# Reshaping a nanobody against a bacteriophage protein

The surface this nanobody covers is a patch of loops and helices on a bacteriophage protein from Acetobacteraceae. It mixes exposed backbone with nonpolar, aromatic and charged side chains.

Target sequence: MSTYVPRGIRNNNPGNLDYVGQAGSHLETGVPDPRFAVFPTMADGIRALRDQLLRYTAHGMDTIAAIIDVYAPPIENATNAYIAVLCSRMGVQPATVLDLNNQATMRQMIYGITLMENGPGHISLNQIDQALAGDSK

Starting nanobody: QVQLVESGGGLVQSGDSLRLSCTASGRIFLIMLIGWYRQAPGKRRELVADINIDGKINYADSVKGRFTISRDNTKDTVYLQMNSLKPEDTAVYYCNARGPRPIDNYWGKGTQVTVSS

The predicted pose of the binder on its target:
């Protein structure tokens, strides 16, 4: 078992979304530089990540390259490695147009992001499926 | 990716009103929270008011009842109506816009508000 819980897992915020007043959330506490949202449940955090991905695609950002250039930009991240891992896992190219309204595609995008943000072993595809199905807890 | 331009600062007398504007341009869909901070000489920058995309508003206790934040989405502009101004409101007022990722944190250059007694 892991002896450490990643910040995104402690916050029920597996996408590591900054706090911007998201419904039901609050700013994290007990850390030197509080930035991230804390959601009431992990399912809420997963749905918040889905909502952000839907916002990107509603504005024409519907490829892994386009989304991750904003989500994990070069200034903060090894953006190319992030893109490569997602593309390898999903069997697509960086510029492949994704249908993020398709739940099979959305679940894989969420899984890949949560893997990159928190490391392996914290978020399962079953958890994601339950969250995306609506009233899951 | 987002630019913020403030306007409306100036010199006023105690008890006067002033309205600040902050107009956003660029990839504004990245922004989920926008508002105002202020910094007086020798003090740290402090939140004055903000408003998120769902219309949730927060005010600093020191300005509640005197200041009103509002948003005009047709002009991509956020306003701060400052009534009953006091000398302690004297500061540089900064527009700040935030999205849900760390890179999505944008600041305007600030506008000076000076309230004489």
């Amino acid at each position: 078992m892991s002896t450490y819980v990643p910040r995104g897992i402690r916050n029920n915020n597996p996408g590591n979304l900054d706090y911007v007043g998201q419904a039901g959330s609050h700013l994290e506490t007990g850390v030197p530089d509080p930035r991230f949202a804390v959601f009431p449940t992990m399912a809420d955090g997963i749905r918040a990540l889905r909502d952000q991905l839907l916002r990107y695609t509603a504005h024409g950002m519907d490829t892994i390259a386009a989304i991750i250039d904003v989500y994990a930009p070069p200034i903060e991240n090894a953006t190319n490695a992030y893109i490569a891992v997602l593309c390898s896992r999903m069997g697509v190219q960086p510029a492949t147009v994704l249908d993020l309204n398709n739940q099979a595609t959305m679940r894989q995008m969420i899984y890949g992001i949560t893997l990159m943000e928190n490391g392996p072993g914290h978020i399962s595809l079953n958890q994601i499926d339950q969250a995306l199905a609506g009233d899951s807890k | 990716q987002v630019q913020l331009v403030e306007s409306g600062g100036g010199l006023v007398q105690s008890g006067d009103s002033l309205r600040l504007s902050c107009t956003a341009s660029g990839r504004i869909f990245l922004i989920m929270l926008i508002g105002w901070y202020r910094q007086a000489p020798g003090k740290r920058r402090e939140l004055v008011a903000d408003i998120n995309i769902d219309g949730k508003i927060n005010y600093a206790d020191s300005v509640k009842g005197r200041f009103t934040i509002s948003r005009d989405n047709t002009k991509d502009t956020v306003y701060l109506q400052m009534n009953s101004l006091k000398p302690e409101d004297t500061a540089v007022y900064y527009c700040n816009a935030r999205g849900p990722r760390p890179i999505d944190n944008y600041w305007g250059k600030g506008t000076q508000v000076t309230v004489s007694s």

All structures and binding effects here come from calculation rather than experiment. Residues are numbered sequentially along each chain, not by an antibody scheme. Every mutation is in the binder, and each candidate is built from and compared with the template, the best design so far.

## 1. Position 28

The candidate has threonine in place of Ile28, a CDR1 residue with no lasting hold on the target.

Predicted binding is improved, and Thr28 enters the template. It makes no consistent contact either. Elsewhere, binder Pro102 meets target Phe36, while contacts with target Tyr19 and Leu17 lapse. Nothing here clearly explains the gain.

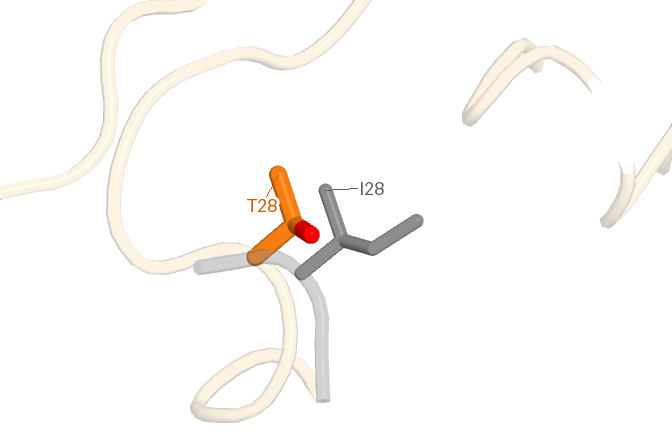
Threonine (orange, new) replaces Ile28 (gray, old), with no target residue (blue in these close-ups) near enough to draw. Here and below, any dashes link polar atoms that lie close in one sampled model; the text follows the consensus of the predictions, so the two can differ.

## 2. Position 101

Methionine stands in place of Arg101 in CDR3. The arginine hydrogen-bonds to the backbone of target Gly15, Asn16 and Tyr71, lies against Tyr71, and forms a salt bridge with Glu117.

This candidate ranks far lower. Methionine touches target Leu17, Tyr56, Val70 and Tyr71 but has neither charge nor side-chain hydrogen-bond donors. Nonpolar contact apparently cannot replace the arginine's polar network.

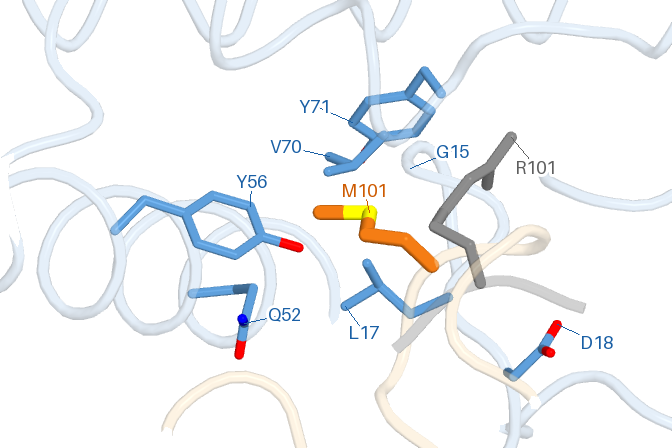
Methionine replaces Arg101 near target Gly15, Leu17, Tyr56 and Tyr71.

## 3. Positions 27 and 33

CDR1 receives lysine in place of Arg27, which forms a salt bridge with target Asp69, and isoleucine in place of Leu33, which rests against target Val20.

Predicted binding is sharply reduced, and the complex cannot be modelled reliably. Both mutations preserve chemical class while changing shape, so exact fit may matter, but their effects cannot be separated.

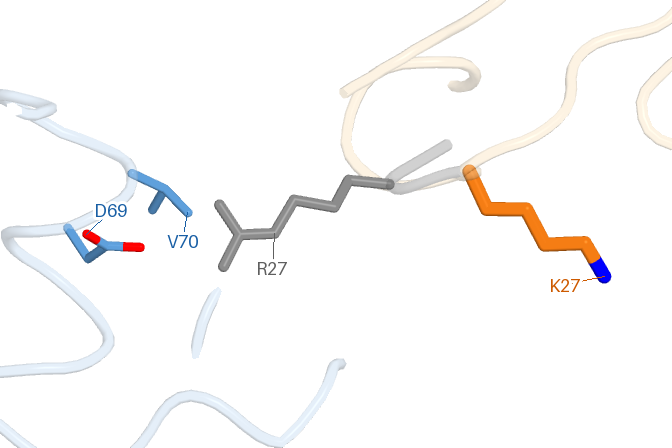
Lysine replaces Arg27 near target Asp69 and Val70, with the variant laid onto the template's pose.

## 4. Position 32

Next comes glutamine in place of Met32, a CDR1 residue lying against target Val20 and Arg55.

The candidate ranks higher and becomes the template. Gln32 keeps the Val20 contact and adds a hydrogen bond to target Gln52. Glutamine has roughly methionine's reach, and its amide tip probably suits this partly polar spot better.

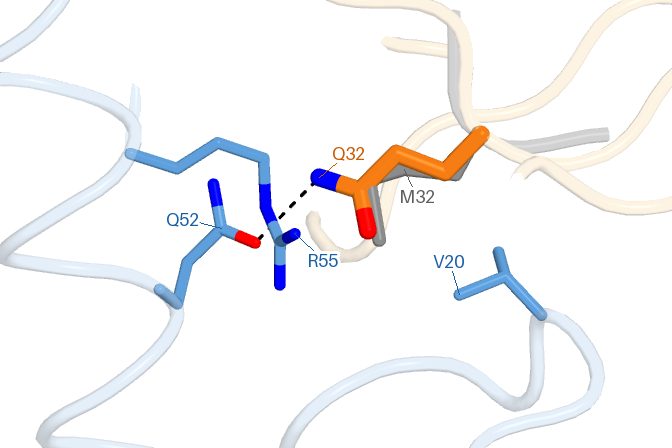
Glutamine replaces Met32 beside target Val20, Gln52 and Arg55.

## 5. Position 101

Here proline is put in place of Arg101, the partner of target Gly15, Asn16, Tyr71 and Glu117.

A steep drop in rank follows. Proline only grazes target Asp18, Tyr56, Val70 and Tyr71. As with methionine, the hydrogen bonds and salt bridge vanish, the likely common cause. The ring may also constrain the loop.

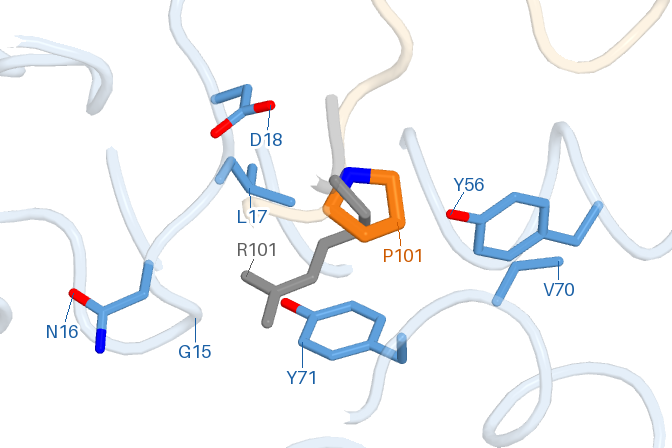
Proline replaces Arg101 near target Asp18, Tyr56, Val70 and Tyr71.

## 6. Positions 52 and 101

This candidate combines glycine in place of Asn52 with lysine in place of Arg101. Binder Asn52, in CDR2, hydrogen-bonds to the backbone of target Val20 and Gly21, while Arg101 engages target backbone and Glu117.

It ranks far lower, with no dependable binding arrangement. Glycine removes the bonding side chain, and lysine keeps the charge but lacks arginine's broad, flat array of donors. Either loss, or both, could be responsible.

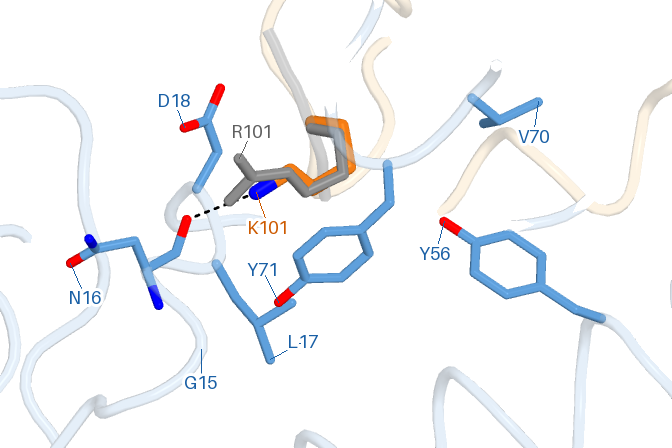
Lysine replaces Arg101 near target Gly15, Asn16 and Tyr71.

## 7. Position 100

CDR3 takes aspartate in place of Pro100. The proline sits against target Leu17 and Gln52, and its backbone hydrogen-bonds to that of target Asp18.

Predicted binding is greatly reduced, and the model finds no convincing placement. A carboxylate would plausibly be unwelcome between nonpolar Leu17 and negatively charged Asp18.

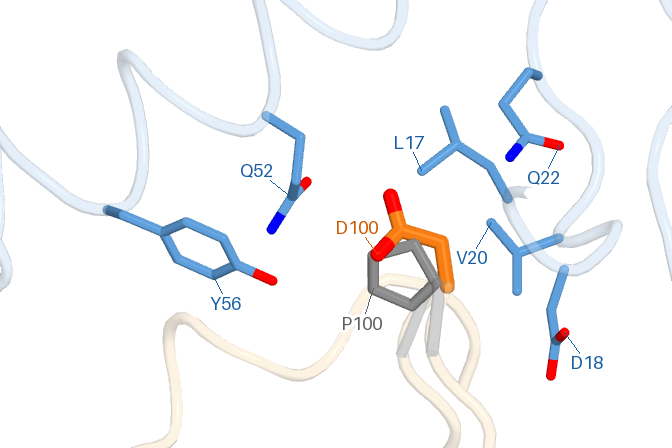
Aspartate replaces Pro100 near target Leu17, Asp18 and Gln52.

## 8. Position 29

The mutation is asparagine in place of Phe29, whose ring projects from CDR1 onto target His59 and Met61.

The result ranks lower. Asn29 still reaches His59 but loses Met61, suggesting that a short, polar side chain covers this patch poorly.

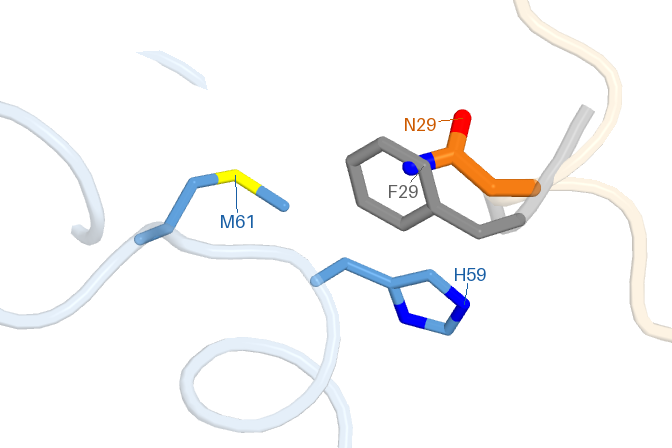
Asparagine replaces Phe29 beside target His59 and Met61.

## 9. Positions 100 and 105

Alanine in place of Pro100 accompanies aspartate in place of Asn105. The proline contacts target Leu17, Asp18 and Gln52, whereas Asn105, further along CDR3, has no regular partner.

Together they improve predicted binding, and both are carried forward. Ala100 retains the backbone hydrogen bond to Asp18 and the contact with Gln52, and binder Pro102 gains target Asp18 and Phe36. Asp105 forms no persistent contact in this model. Neither mutation can be credited alone, but position 100 evidently needs no ring, which points to aspartate's own chemistry as the problem in candidate 7.

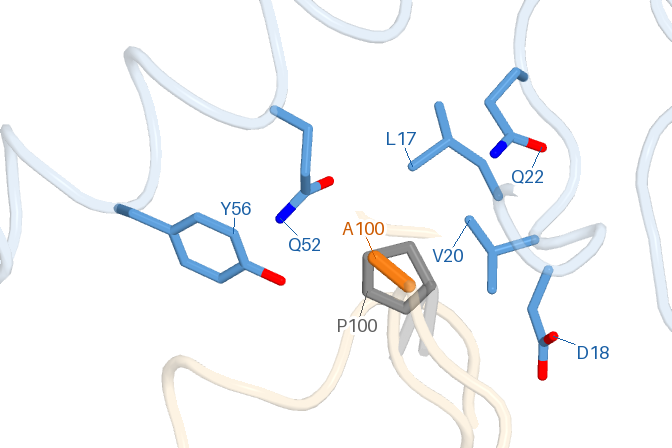
Alanine replaces Pro100 near target Leu17, Asp18 and Gln52.

## 10. Positions 98 and 101

CDR3 now has lysine in place of Arg98 and serine in place of Arg101. Arg98 forms a salt bridge with target Asp18 and lies near positively charged target Arg35. Arg101 bonds to target backbone and Glu117.

Predicted binding is reduced. Lys98 merely brushes target Tyr19 and Val20, and Ser101 hydrogen-bonds only to the backbone of target Val70. Both salt bridges are gone, and either mutation may contribute to the decline.

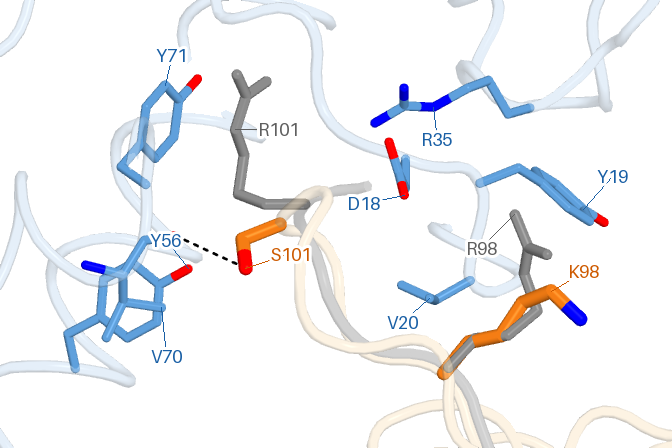
Lysine and serine replace Arg98 and Arg101 near target Asp18, Val20, Val70 and Tyr71.

## 11. Position 102

Arginine goes in place of Pro102, which nestles against target Asp18, Arg35 and Phe36.

This design ranks below the template. Arg102 makes a backbone hydrogen bond to Asp18 but loses Phe36 and brings positive charge up against Arg35. Binder Arg98 also loses its salt bridge. Repulsion may contribute, as may the loss of proline's stiffening of the loop.

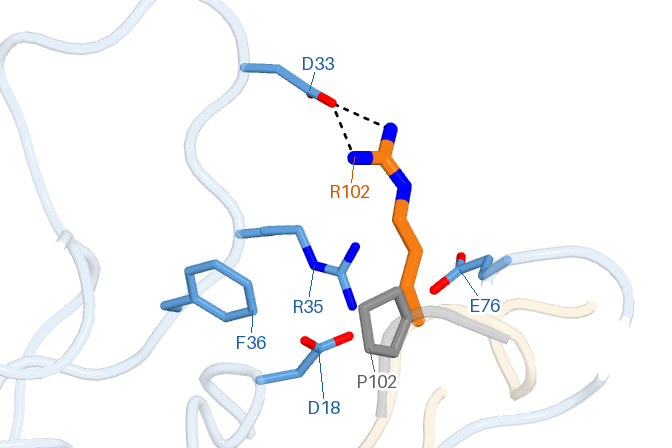
Arginine replaces Pro102 near target Asp18, Arg35 and Phe36.

## 12. Positions 29 and 104

The mutations are methionine in place of Phe29 and glutamine in place of Asp104. Phe29 contacts target His59 and Met61, and its backbone hydrogen-bonds to target Arg55. Asp104, in CDR3, has no settled contact.

With predicted binding improved, this pair joins the template. Met29 preserves all of phenylalanine's contacts, so an aromatic ring seems unnecessary. Gln104 skims target Asp18 and Arg35, and removing a negative charge near Asp18 may help. Binder Pro102 trades its earlier partners for target Pro73, and Ala100 gains target Leu17. Each mutation's share of the gain is unknown.

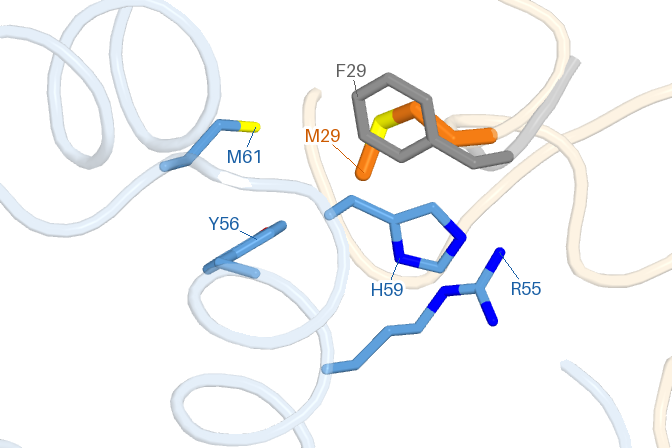
Methionine replaces Phe29 beside target Arg55, His59 and Met61.

## 13. Position 102

Leucine is tried in place of Pro102, which now leans on target Pro73.

The candidate ranks much lower. Leu102 loses Pro73 and makes only glancing contact with target Asp18 and Arg35, while binder Arg98 and Ala100 lose target Val20 and Leu17. Since both charged and nonpolar replacements fare worse, proline probably serves to shape CDR3.

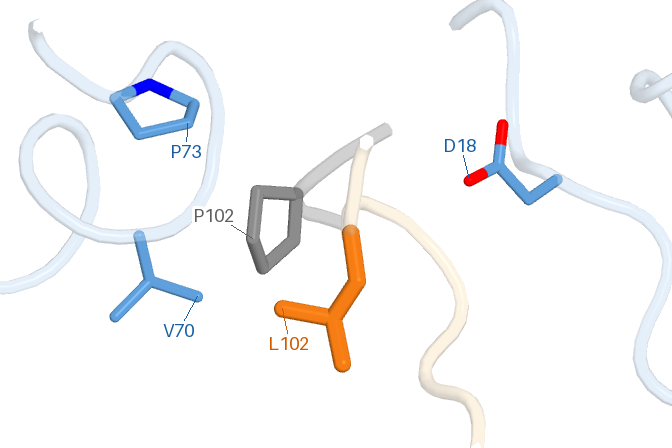
Leucine replaces Pro102 near target Asp18, Val70 and Pro73.

## 14. Positions 32 and 98

Aspartate in place of Gln32 is paired with lysine in place of Arg98. Gln32 touches target Val20 and Arg55 and hydrogen-bonds to target Gln52. Arg98 lies against Val20, close to target Arg35.

The pair reduces predicted binding. Both new residues touch Val20, and Asp32 forms a salt bridge with Arg55, but the bond to Gln52 disappears. That loss may matter, although Lys98, also present in candidate 10, could be responsible. A new salt bridge does not guarantee a higher rank.

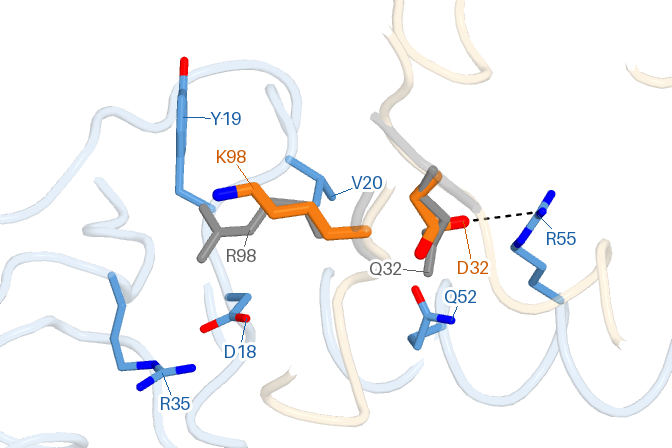
Aspartate and lysine replace Gln32 and Arg98 near target Val20, Arg35, Gln52 and Arg55.

## 15. Position 103

This candidate carries leucine in place of Ile103, a CDR3 residue resting on target Arg35 and Phe36.

Predicted binding is essentially unchanged, and the template keeps isoleucine. Leu103 retains Phe36 and exchanges Arg35 for target Asp18, suggesting that either branching pattern fits.

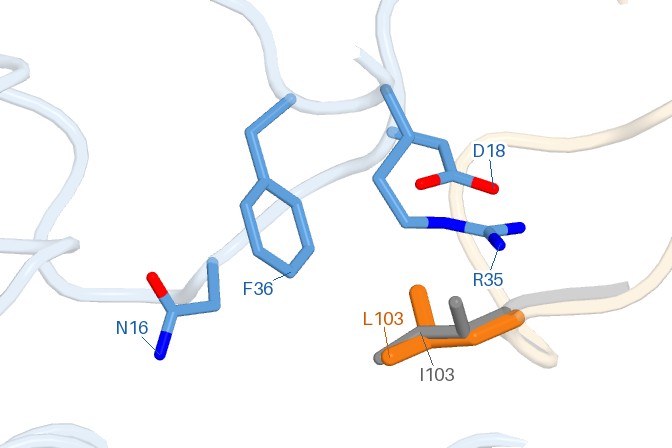
Leucine replaces Ile103 near target Asp18, Arg35 and Phe36.

## The resulting design

Candidate 12 is the best overall and ranks far above the starting nanobody, with a confidently predicted interface. It carries Thr28, Met29, Gln32, Ala100, Gln104 and Asp105. In its model, Asp105 forms a salt bridge with target Arg35, though it also lies near target Asp18.

Final sequence: QVQLVESGGGLVQSGDSLRLSCTASGRTMLIQLIGWYRQAPGKRRELVADINIDGKINYADSVKGRFTISRDNTKDTVYLQMNSLKPEDTAVYYCNARGARPIQDYWGKGTQVTVSS

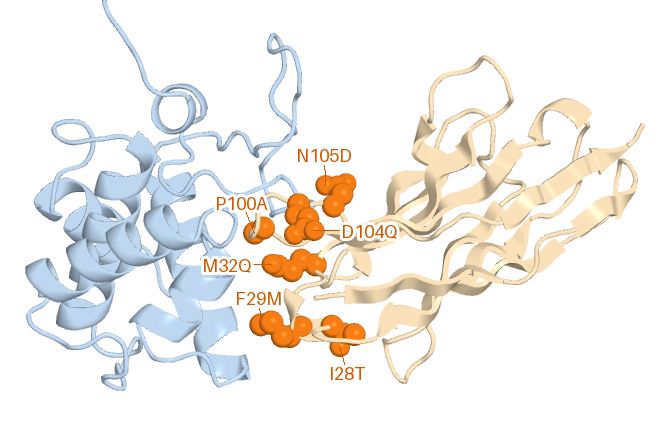
The final complex, with the target pale blue, the binder pale orange and side chains that differ from the start as orange spheres.

## What this target asks of a binder

The predictions favor arginine at binder position 101, bonding to target backbone and Glu117. Every candidate lacking it ranks lower. Around it, they favor a small, uncharged residue at 100, proline at 102, and isoleucine or leucine at 103 against target Phe36.

In CDR1, they favor a sizeable nonpolar side chain at 29, spanning target His59 and Met61, and glutamine at 32, reaching target Gln52. Binder Arg27, Leu33, Asn52 and Arg98 are prudent to keep, although they were changed only in pairs.

The substitutions to avoid, by these predictions, are aspartate at 100, a short polar residue at 29, and bulky replacements for Pro102. Even lysine for arginine should not be assumed harmless on this surface.